User: The target is an HTH cro/C1-type domain-containing protein.

Target sequence: MKNNIHEQRKQMKLSQAELADLTQVTRQTINAIENNKYDPSLDLAFSIAHILKTPIEKLFIWEEPQND

Starting antibody Fv, numbered sequentially along each chain: VH: QVQLVQSGAEVKKPGSSVKVSCKASGGNLTVYAVHWVRQAPGQGLEWMGIIAPSSGETYYNQRFKGRVTITADESTSTAYMELSSLRSEDTAVYYCARMSVLDDDDDDETVWGQGTLVTVSS VL: DIVMTQTPLSLSVTPGQPASISCRSSQSLLDSDGTNYLHWYLQKPGQSPQLLIYEASNRASGVPDRFSGSGSGTDFTLKISRVEAEDVGVYYCMQHFQAPRTFGQGTKLEIK

A model of the two together, with the target as the first chain:
């Protein structure tokens, strides 16, 4: 799932490691989510959105799958 | 050039609490994650926890078993660390620090406060 | 918690001679992106710690090129090619692979 985590955490001056500390996951997990390689649990998604002070619907971008 | 200025040394009795302040100066946009680290006399460094001042979110080293509380006041650019139920083993210099190196940015934003000596004795 | 073990704990060096400090972690600090999440700090006498090396091998801003870091996974080394009087202090390795962040015991460097 596409997201704006990189942009938003940079605006907050947070490293991936610091965001990982605050959300109680590994930096590896944050990096994977940020790079579209892993979808977070709902709880983790809300936690990230809270820390980044960004509404979850602006932070994560769902695109309808193309059937063609 | 951001500086972290900490409150002065304190002498405390066992069982009491201490609250150390850490004020960022040199900028209006100094809303960075703040780490707390302590150093007992003649000992190494021990990480205590982190706060994101804008959201107030924290994470604590479980070694302190709920005795540490880290808070921040974004409007004054000040973070606080409170350690309760003090023991003689808590005698240490307490540091606040900005410890980030951003992934795709050359900015060196690492800075440590001058340290606050807390002495716990009867 | 990730345990960080430094050797030696004390080092006495003649000025102009090299020095080497080893740091070993209880688990790998190497991420899937090829980055090692290990820092080196120097605490000079009477001062706060300062960053020397980040991510195993990158010198922090203003750090002389006589300082170098190497290693990967669980074994890391800090080298000083020519020790100077201003290099005295205690050197710490620190991991930021996962919380809680943990430090080695420190290596005290002295001039003999």
């Amino acid at each position: 799932m596409k997201n704006n985590i990189h942009e938003q955490r940079k605006q907050m001056k947070l490293s991936q490691a610091e965001l990982a500390d605050l959300t109680q996951v590994t930096r590896q997990t944050i990096n994977a989510i940020e790079n579209n390689k892993y979808d977070p649990s709902l709880d983790l998604a809300f936690s990230i959105a809270h820390i980044l002070k960004t509404p979850i619907e602006k932070l994560f971008i769902w695109e309808e799958p193309q059937n063609d | 050039q951001v500086q972290l200025v900490q409150s002065g040394a304190e002498v405390k009795k066992p069982g009491s609490s201490v609250k150390v302040s850490c004020k960022a100066s040199g900028g209006n946009l100094t809303v960075y994650a703040v780490h707390w680290v302590r150093q007992a006399p003649g000992q190494g460094l021990e990480w205590m926890g982190i706060i994101a001042p804008s959201s107030g979110e924290t994470y604590y080293n479980q070694r302190f078993k709920g005795r540490v509380t880290i808070t921040a006041d974004e409007s004054t650019s000040t973070a606080y660390m409170e350690l309760s139920s003090l023991r003689s083993e808590d005698t240490a210099v307490y540091y606040c620090a900005r410890m980030s190196v951003l992934d795709d940015d050359d900015d060196d934003e690492t800075v440590w406060g001058q340290g606050t000596l807390v002495t716990v004795s009867s | 918690d990730i345990v960080m073990t430094q050797t030696p704990l004390s080092l006495s060096v003649t000025p102009g001679q090299p020095a080497s400090i080893s740091c070993r972690s209880s688990q790998s600090l190497l991420d899937s992106d090829g980055t090692n999440y290990l820092h080196w700090y120097l605490q000079k006498p009477g001062q706060s710690p300062q960053l020397l090396i980040y991510e195993a091998s990158n010198r922090a801003s203003g750090v002389p090129d006589r300082f170098s870091g190497s290693g990967s996974g669980t074994d890391f080394t800090l080298k000083i090619s020519r020790v100077e009087a201003e290099d005295v202090g205690v050197y710490y390795c620190m991991q930021h692979f996962q919380a809680p962040r943990t430090f080695g015991q420190g290596t005290k460097l002295e001039i003999k």

Model: All structures and binding effects discussed here are computed, not measured.

User: Heavy D103 forms a salt bridge with target R9 but lies near target E34, and light H96 grazes target A17. Is binding impaired by heavy D103T with light H96M?

Model: Yes, it is predicted to be impaired. Light M96 rests against target E18, but heavy T103 has no lasting contact, and heavy E57 loses its hydrogen bond to target H50. The lost polar pairings may explain it.

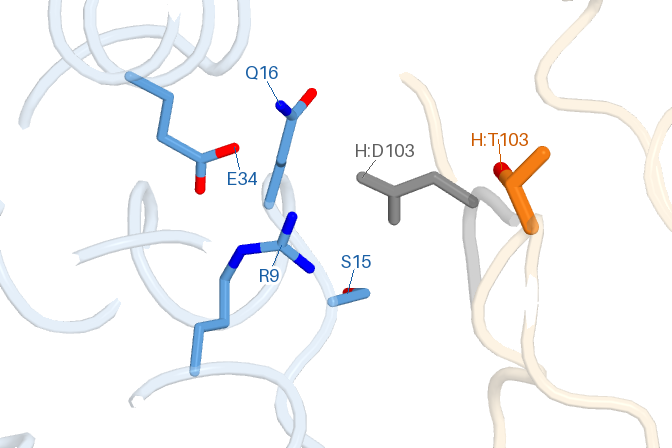
Heavy D103T near target R9 and E34, with the old side chain gray, the new one orange and target residues blue. The close-ups each come from a single predicted structure, whose polar contacts are dashed; a bond that most other predictions lack is treated as absent in the text.

User: Heavy Y32 lies against target K13, light D31 pairs with target R27 and touches Q28, and light H96 grazes target A17. Does heavy Y32G with light D31L/H96D cost us any binding?

Model: No, it gains a great deal of predicted binding and becomes the working design. Heavy G32 makes a backbone-to-backbone hydrogen bond with target M12, light L31 meets target Q28 and N31, and light D96 meets target A17. Removing the ring may let the backbones approach, though no replacement is tested alone.

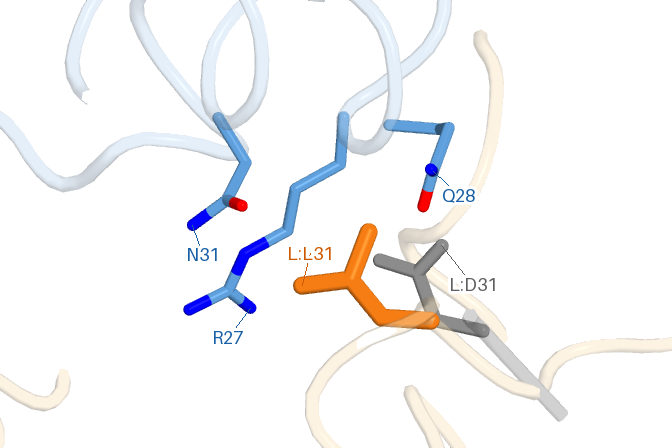
Light D31L beside target R27, Q28 and N31.

User: Heavy Y59 touches target D21 and Q24, while light A99 touches that aspartate and light R101 salt-bridges it. Does heavy Y59F with light A99Y/R101L weaken the interaction?

Model: Yes, it greatly weakens the modelled interaction. No reliable bound structure emerges, so blaming the removed salt bridge is only a guess.

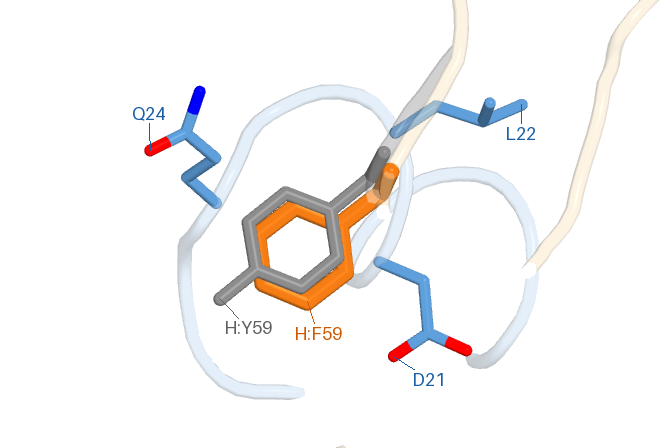
Heavy Y59F with target D21, L22 and Q24.

User: Heavy I50 sits against target E18, D21 and L22, heavy S54 has a backbone hydrogen bond to target K53, and heavy D107 has no stable partner. Does the heavy I50R/S54T/D107N mutant bind less well than the working design?

Model: Yes, far less well in the prediction, which cannot place the antibody with confidence. Arginine may be too large for the isoleucine's space.

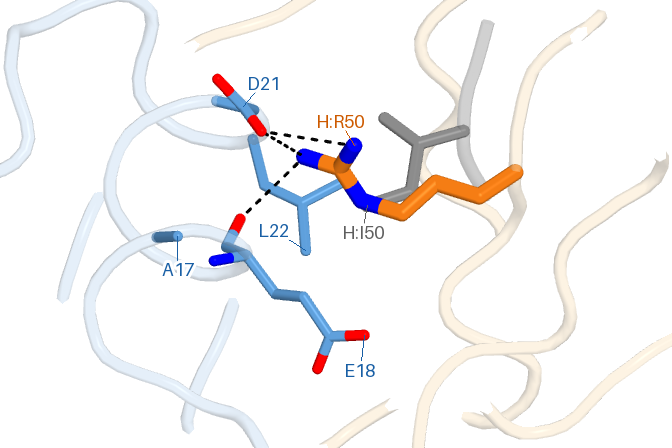
Heavy I50R with target E18, D21 and L22.

User: Heavy E57 hydrogen-bonds to target H50 and touches I51. Heavy M99 skims target E18, and light S32 skims target Q28 and N31. Is binding impaired by heavy E57L/M99E with light S32Y?

Model: Yes, predicted binding is impaired. Heavy L57 keeps both neighbours without the hydrogen bond, and light Y32 lies on target Q28 and A32. Heavy E99 brings a negative charge near target E18, so repulsion probably contributes.

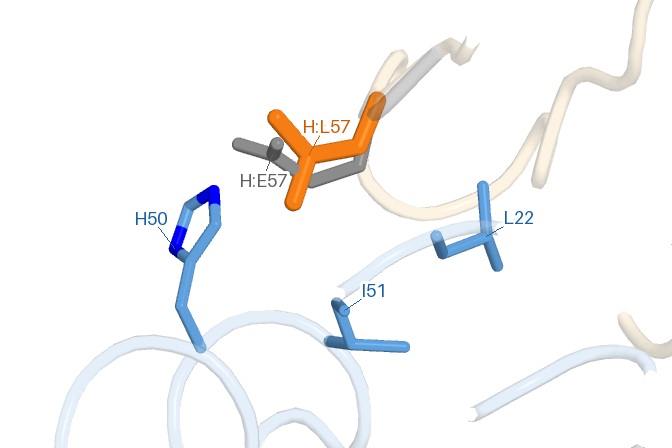
Heavy E57L beside target H50 and I51.

User: Heavy E57 and light S32 therefore keep their contacts, and heavy D107 remains unengaged. Does heavy E57T/D107E with light S32D cost us anything?

Model: No, it gains computed binding, and all three carry forward. Heavy T57 nestles against target L22 and I51, light D32 touches target Q28, and heavy E107 stays free. Compact threonine may suit that hydrophobic patch, though its share is uncertain.

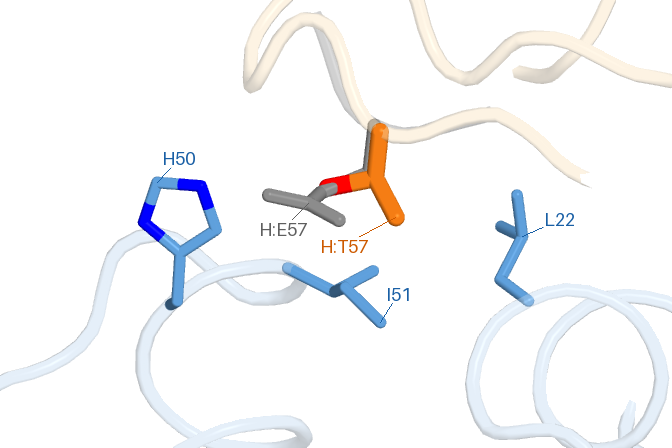
Heavy E57T beside target L22, H50 and I51.

User: Light L31 contacts target Q28 and N31, and light F97 bonds backbone to backbone with target R27. Does light L31D/F97Y weaken the interaction?

Model: No, the predicted interaction tightens, making this the working design. Light D31 and D33 both hydrogen-bond to target N31, while light Y97 keeps the backbone bond and adds contact with target T26 and Q28. Either replacement could be responsible, but the earlier gain apparently does not require leucine at light 31.

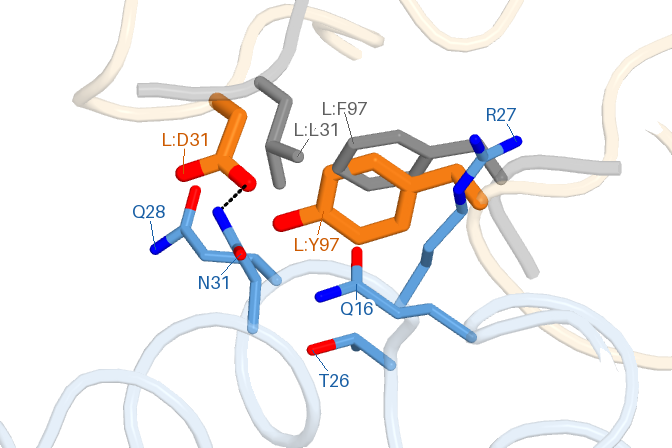
Light L31D/F97Y with target T26, R27, Q28 and N31.

User: Heavy E109 only brushes target K13, and light Y37 leans on target R27. Does the mutant with heavy E109I and light Y37A bind less well?

Model: No, it is expected to bind about as well, and the working design stands. Heavy I109 contacts target K13, and light A37 still reaches target R27. Light D31 trades target Q28 and N31 for a salt bridge with R27, so gains and losses may cancel.

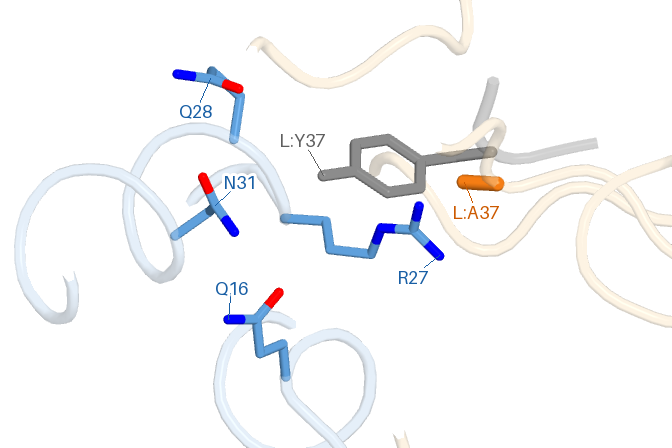
Light Y37A near target R27, Q28 and N31.

User: Heavy A33 rests on target E18, and heavy S100 lightly touches target K13, S15 and E18. Is binding impaired by heavy A33V/S100V?

Model: Yes, severely, according to the prediction. Heavy V33 still meets target E18, heavy V100 holds no contact, and light E55 loses its salt bridge to target R27 as light D31 gains one. Branched side chains may crowd the glutamate, but the contacts do not explain so large a drop.

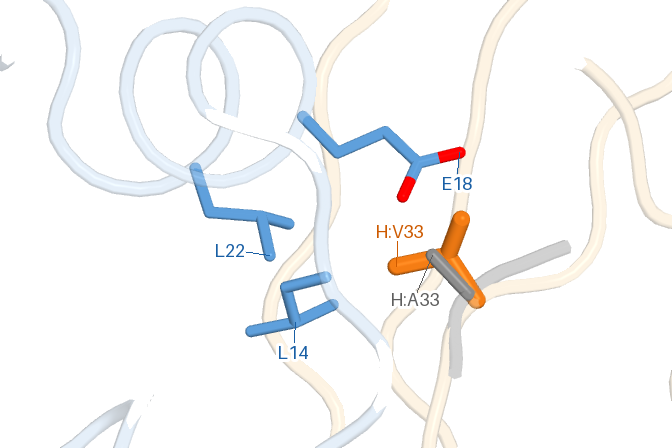
Heavy A33V near target L14, E18 and L22.

User: Heavy H35 hydrogen-bonds to target E18, heavy Y59 touches target Q24, and heavy E109 brushes target K13. Does heavy H35D/Y59K/E109Q cost us binding?

Model: Yes, much of the predicted binding is lost. Heavy K59 moves to target D21, and heavy Q109 remains marginal. Heavy D35 faces target E18 with a like charge instead of a hydrogen bond, which seems the likeliest cause.

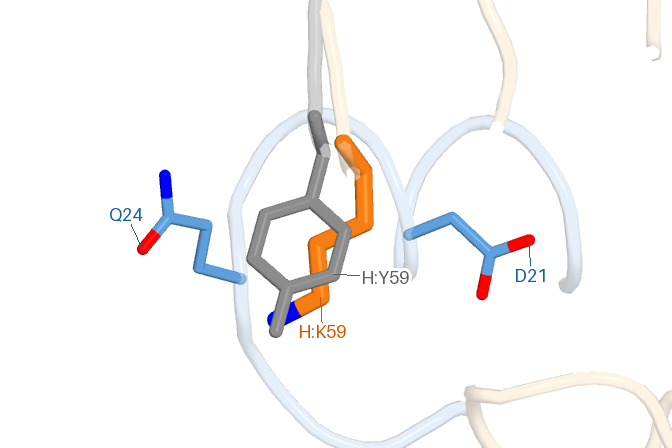
Heavy Y59K beside target D21 and Q24.

User: Heavy I50 spans target E18, D21 and L22, heavy L102 touches target S15, and heavy D103 now lacks a stable partner. Does heavy I50L/L102F/D103I weaken the interaction?

Model: Yes, the computed interaction weakens. Heavy L50 loses target D21, heavy F102 shifts to target K13 and L14, and heavy I103 stays unengaged. Both light-chain hydrogen bonds to target N31 disappear, suggesting a disturbed fit across the site.

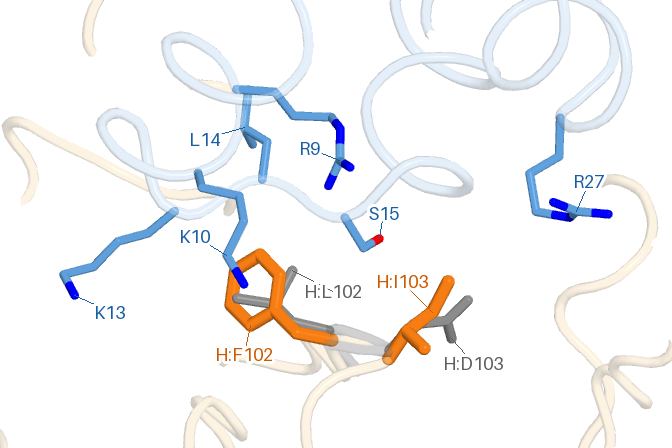
Heavy L102F/D103I near target K13, L14 and S15.

User: Heavy S54 has its backbone bond to target K53, light D96 touches target A17 and salt-bridges R27, and light A99 touches target D21. Does heavy S54Q with light D96F/A99Y bind less well?

Model: Yes, it is predicted to bind far less well. Heavy Q54 keeps the bond and reaches target M12, and light Y99 hydrogen-bonds to the backbone of target Q24. However, light F96 retains only target A17, and heavy D104 loses its salt bridge to target K10. The broken charge pairs probably outweigh the additions.

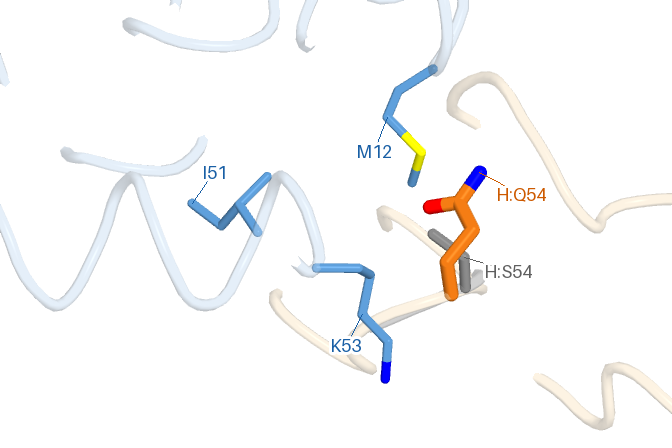
Heavy S54Q near target M12, I51 and K53.

User: With heavy I50 still on target E18, D21 and L22, and heavy Y59 on target Q24, is binding impaired by heavy I50H/Y59N?

Model: Yes, modelled binding is badly impaired. The new histidine keeps the same neighbours, while heavy N59 leaves target Q24 and bonds to the backbone of target D21. Light D31 also loses target Q28 and N31. Reduced hydrophobic packing at either replaced position may be responsible.

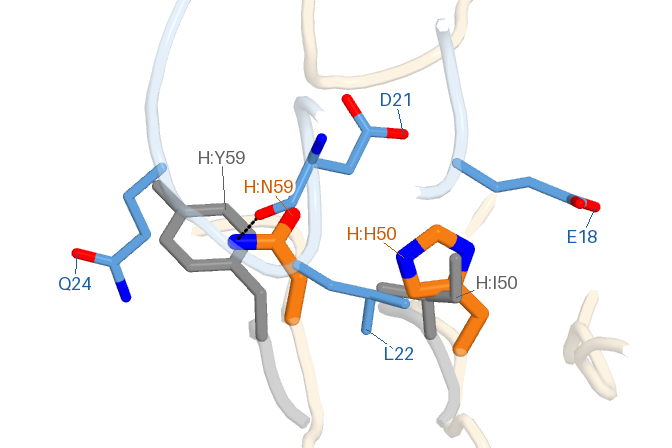
Heavy I50H/Y59N with target E18, D21, L22 and Q24.

User: Heavy T57 contacts target L22 and I51, and light R101 salt-bridges target D21. Does heavy T57Y with light R101Q cost us anything?

Model: Yes, predicted binding drops. Heavy Y57 leaves target L22 to lie along S47, H50 and I51, and light Q101 offers target D21 only a neutral hydrogen bond. Either the altered packing or the missing charge could account for it.

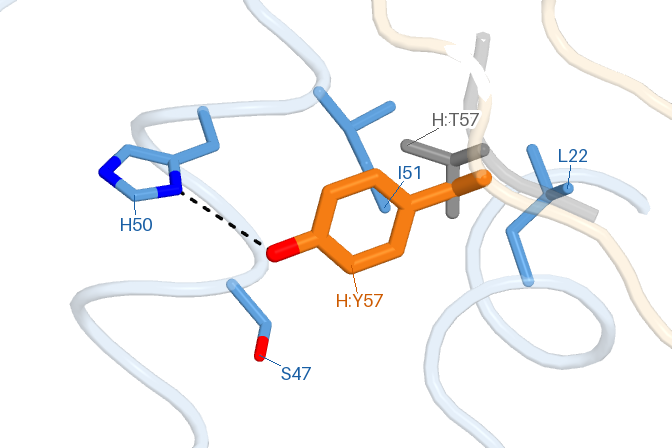
Heavy T57Y with target L22, S47, H50 and I51.

User: Heavy A52 just reaches target L22, and heavy Y59 rests on target Q24. Does heavy A52D/Y59P weaken the interaction?

Model: Yes, it is expected to weaken it. Both new residues contact target L22, and the proline keeps target Q24, but heavy V31 and G32 lose their hold on target M12. A charge against leucine, or proline's rigid backbone, may displace the neighbouring loop.

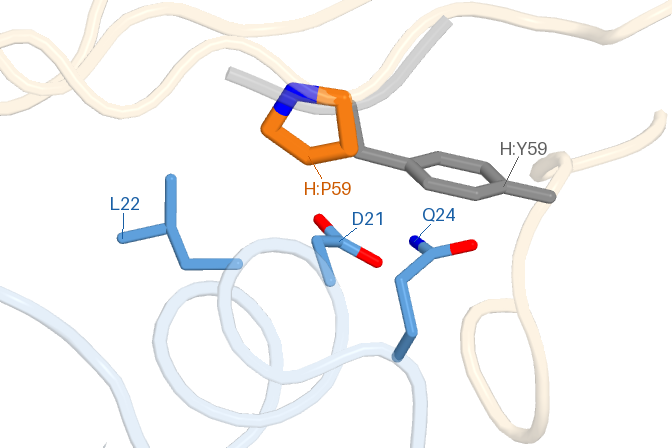
Heavy Y59P beside target D21, L22 and Q24.

User: Heavy D104 hydrogen-bonds to target H6 and salt-bridges K10, while light D32 now only grazes target Q28. Does heavy D104F with light D32Q bind less well than the working design?

Model: No, about as well by prediction, and it is not carried forward. Heavy F104 lies against target K10, and light Q32 makes a backbone hydrogen bond with target Q28, perhaps offsetting the lost polar contacts.

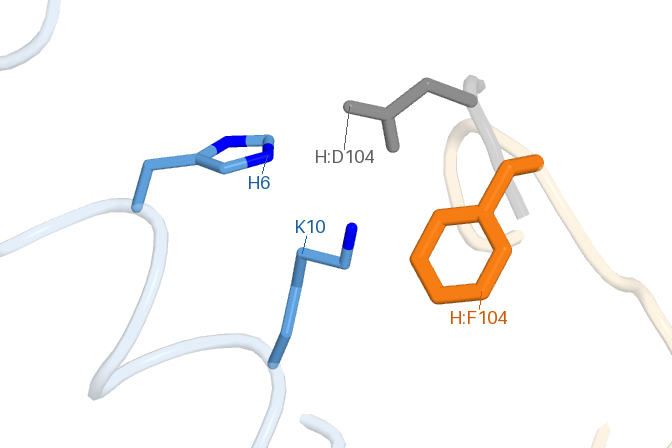
Heavy D104F beside target H6 and K10.

User: Which design is best overall?

Model: The one carrying heavy Y32G/E57T/D107E and light S32D/H96D/F97Y, with light 31 back to aspartate. It is predicted to bind far better than the start, with a confidently modelled interface.

Its sequence: VH: QVQLVQSGAEVKKPGSSVKVSCKASGGNLTVGAVHWVRQAPGQGLEWMGIIAPSSGTTYYNQRFKGRVTITADESTSTAYMELSSLRSEDTAVYYCARMSVLDDDDEDETVWGQGTLVTVSS VL: DIVMTQTPLSLSVTPGQPASISCRSSQSLLDDDGTNYLHWYLQKPGQSPQLLIYEASNRASGVPDRFSGSGSGTDFTLKISRVEAEDVGVYYCMQDYQAPRTFGQGTKLEIK

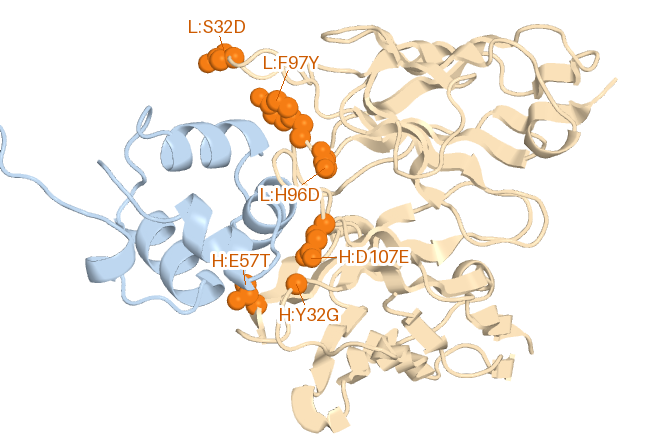
The final complex, with the target pale blue, the binder pale orange and side chains that differ from the start as orange spheres.

User: What does this target want from a binder?

Model: The predictions favor matched charges and hydrogen bonds: histidine at heavy 35 for target E18, arginine at light 101 for target D21, acids at light 55 and 96 for target R27, and aspartates at light 31 and 33 for target N31.

For shape, they favor glycine at heavy 32 against the backbone of target M12, small residues at heavy 33 and 100, and isoleucine at heavy 50 with threonine at heavy 57 around target L22. Tyrosines suit heavy 59, by target Q24, and light 97, by target T26 and Q28. Heavy 104 and 109 and light 37 appear more tolerant.

Because the replacements come in groups, each preference is an inference. The predictions argue against placing acids near target E18, removing the charged partners of target D21 or R27, and putting polar or charged side chains at heavy 50 or 52.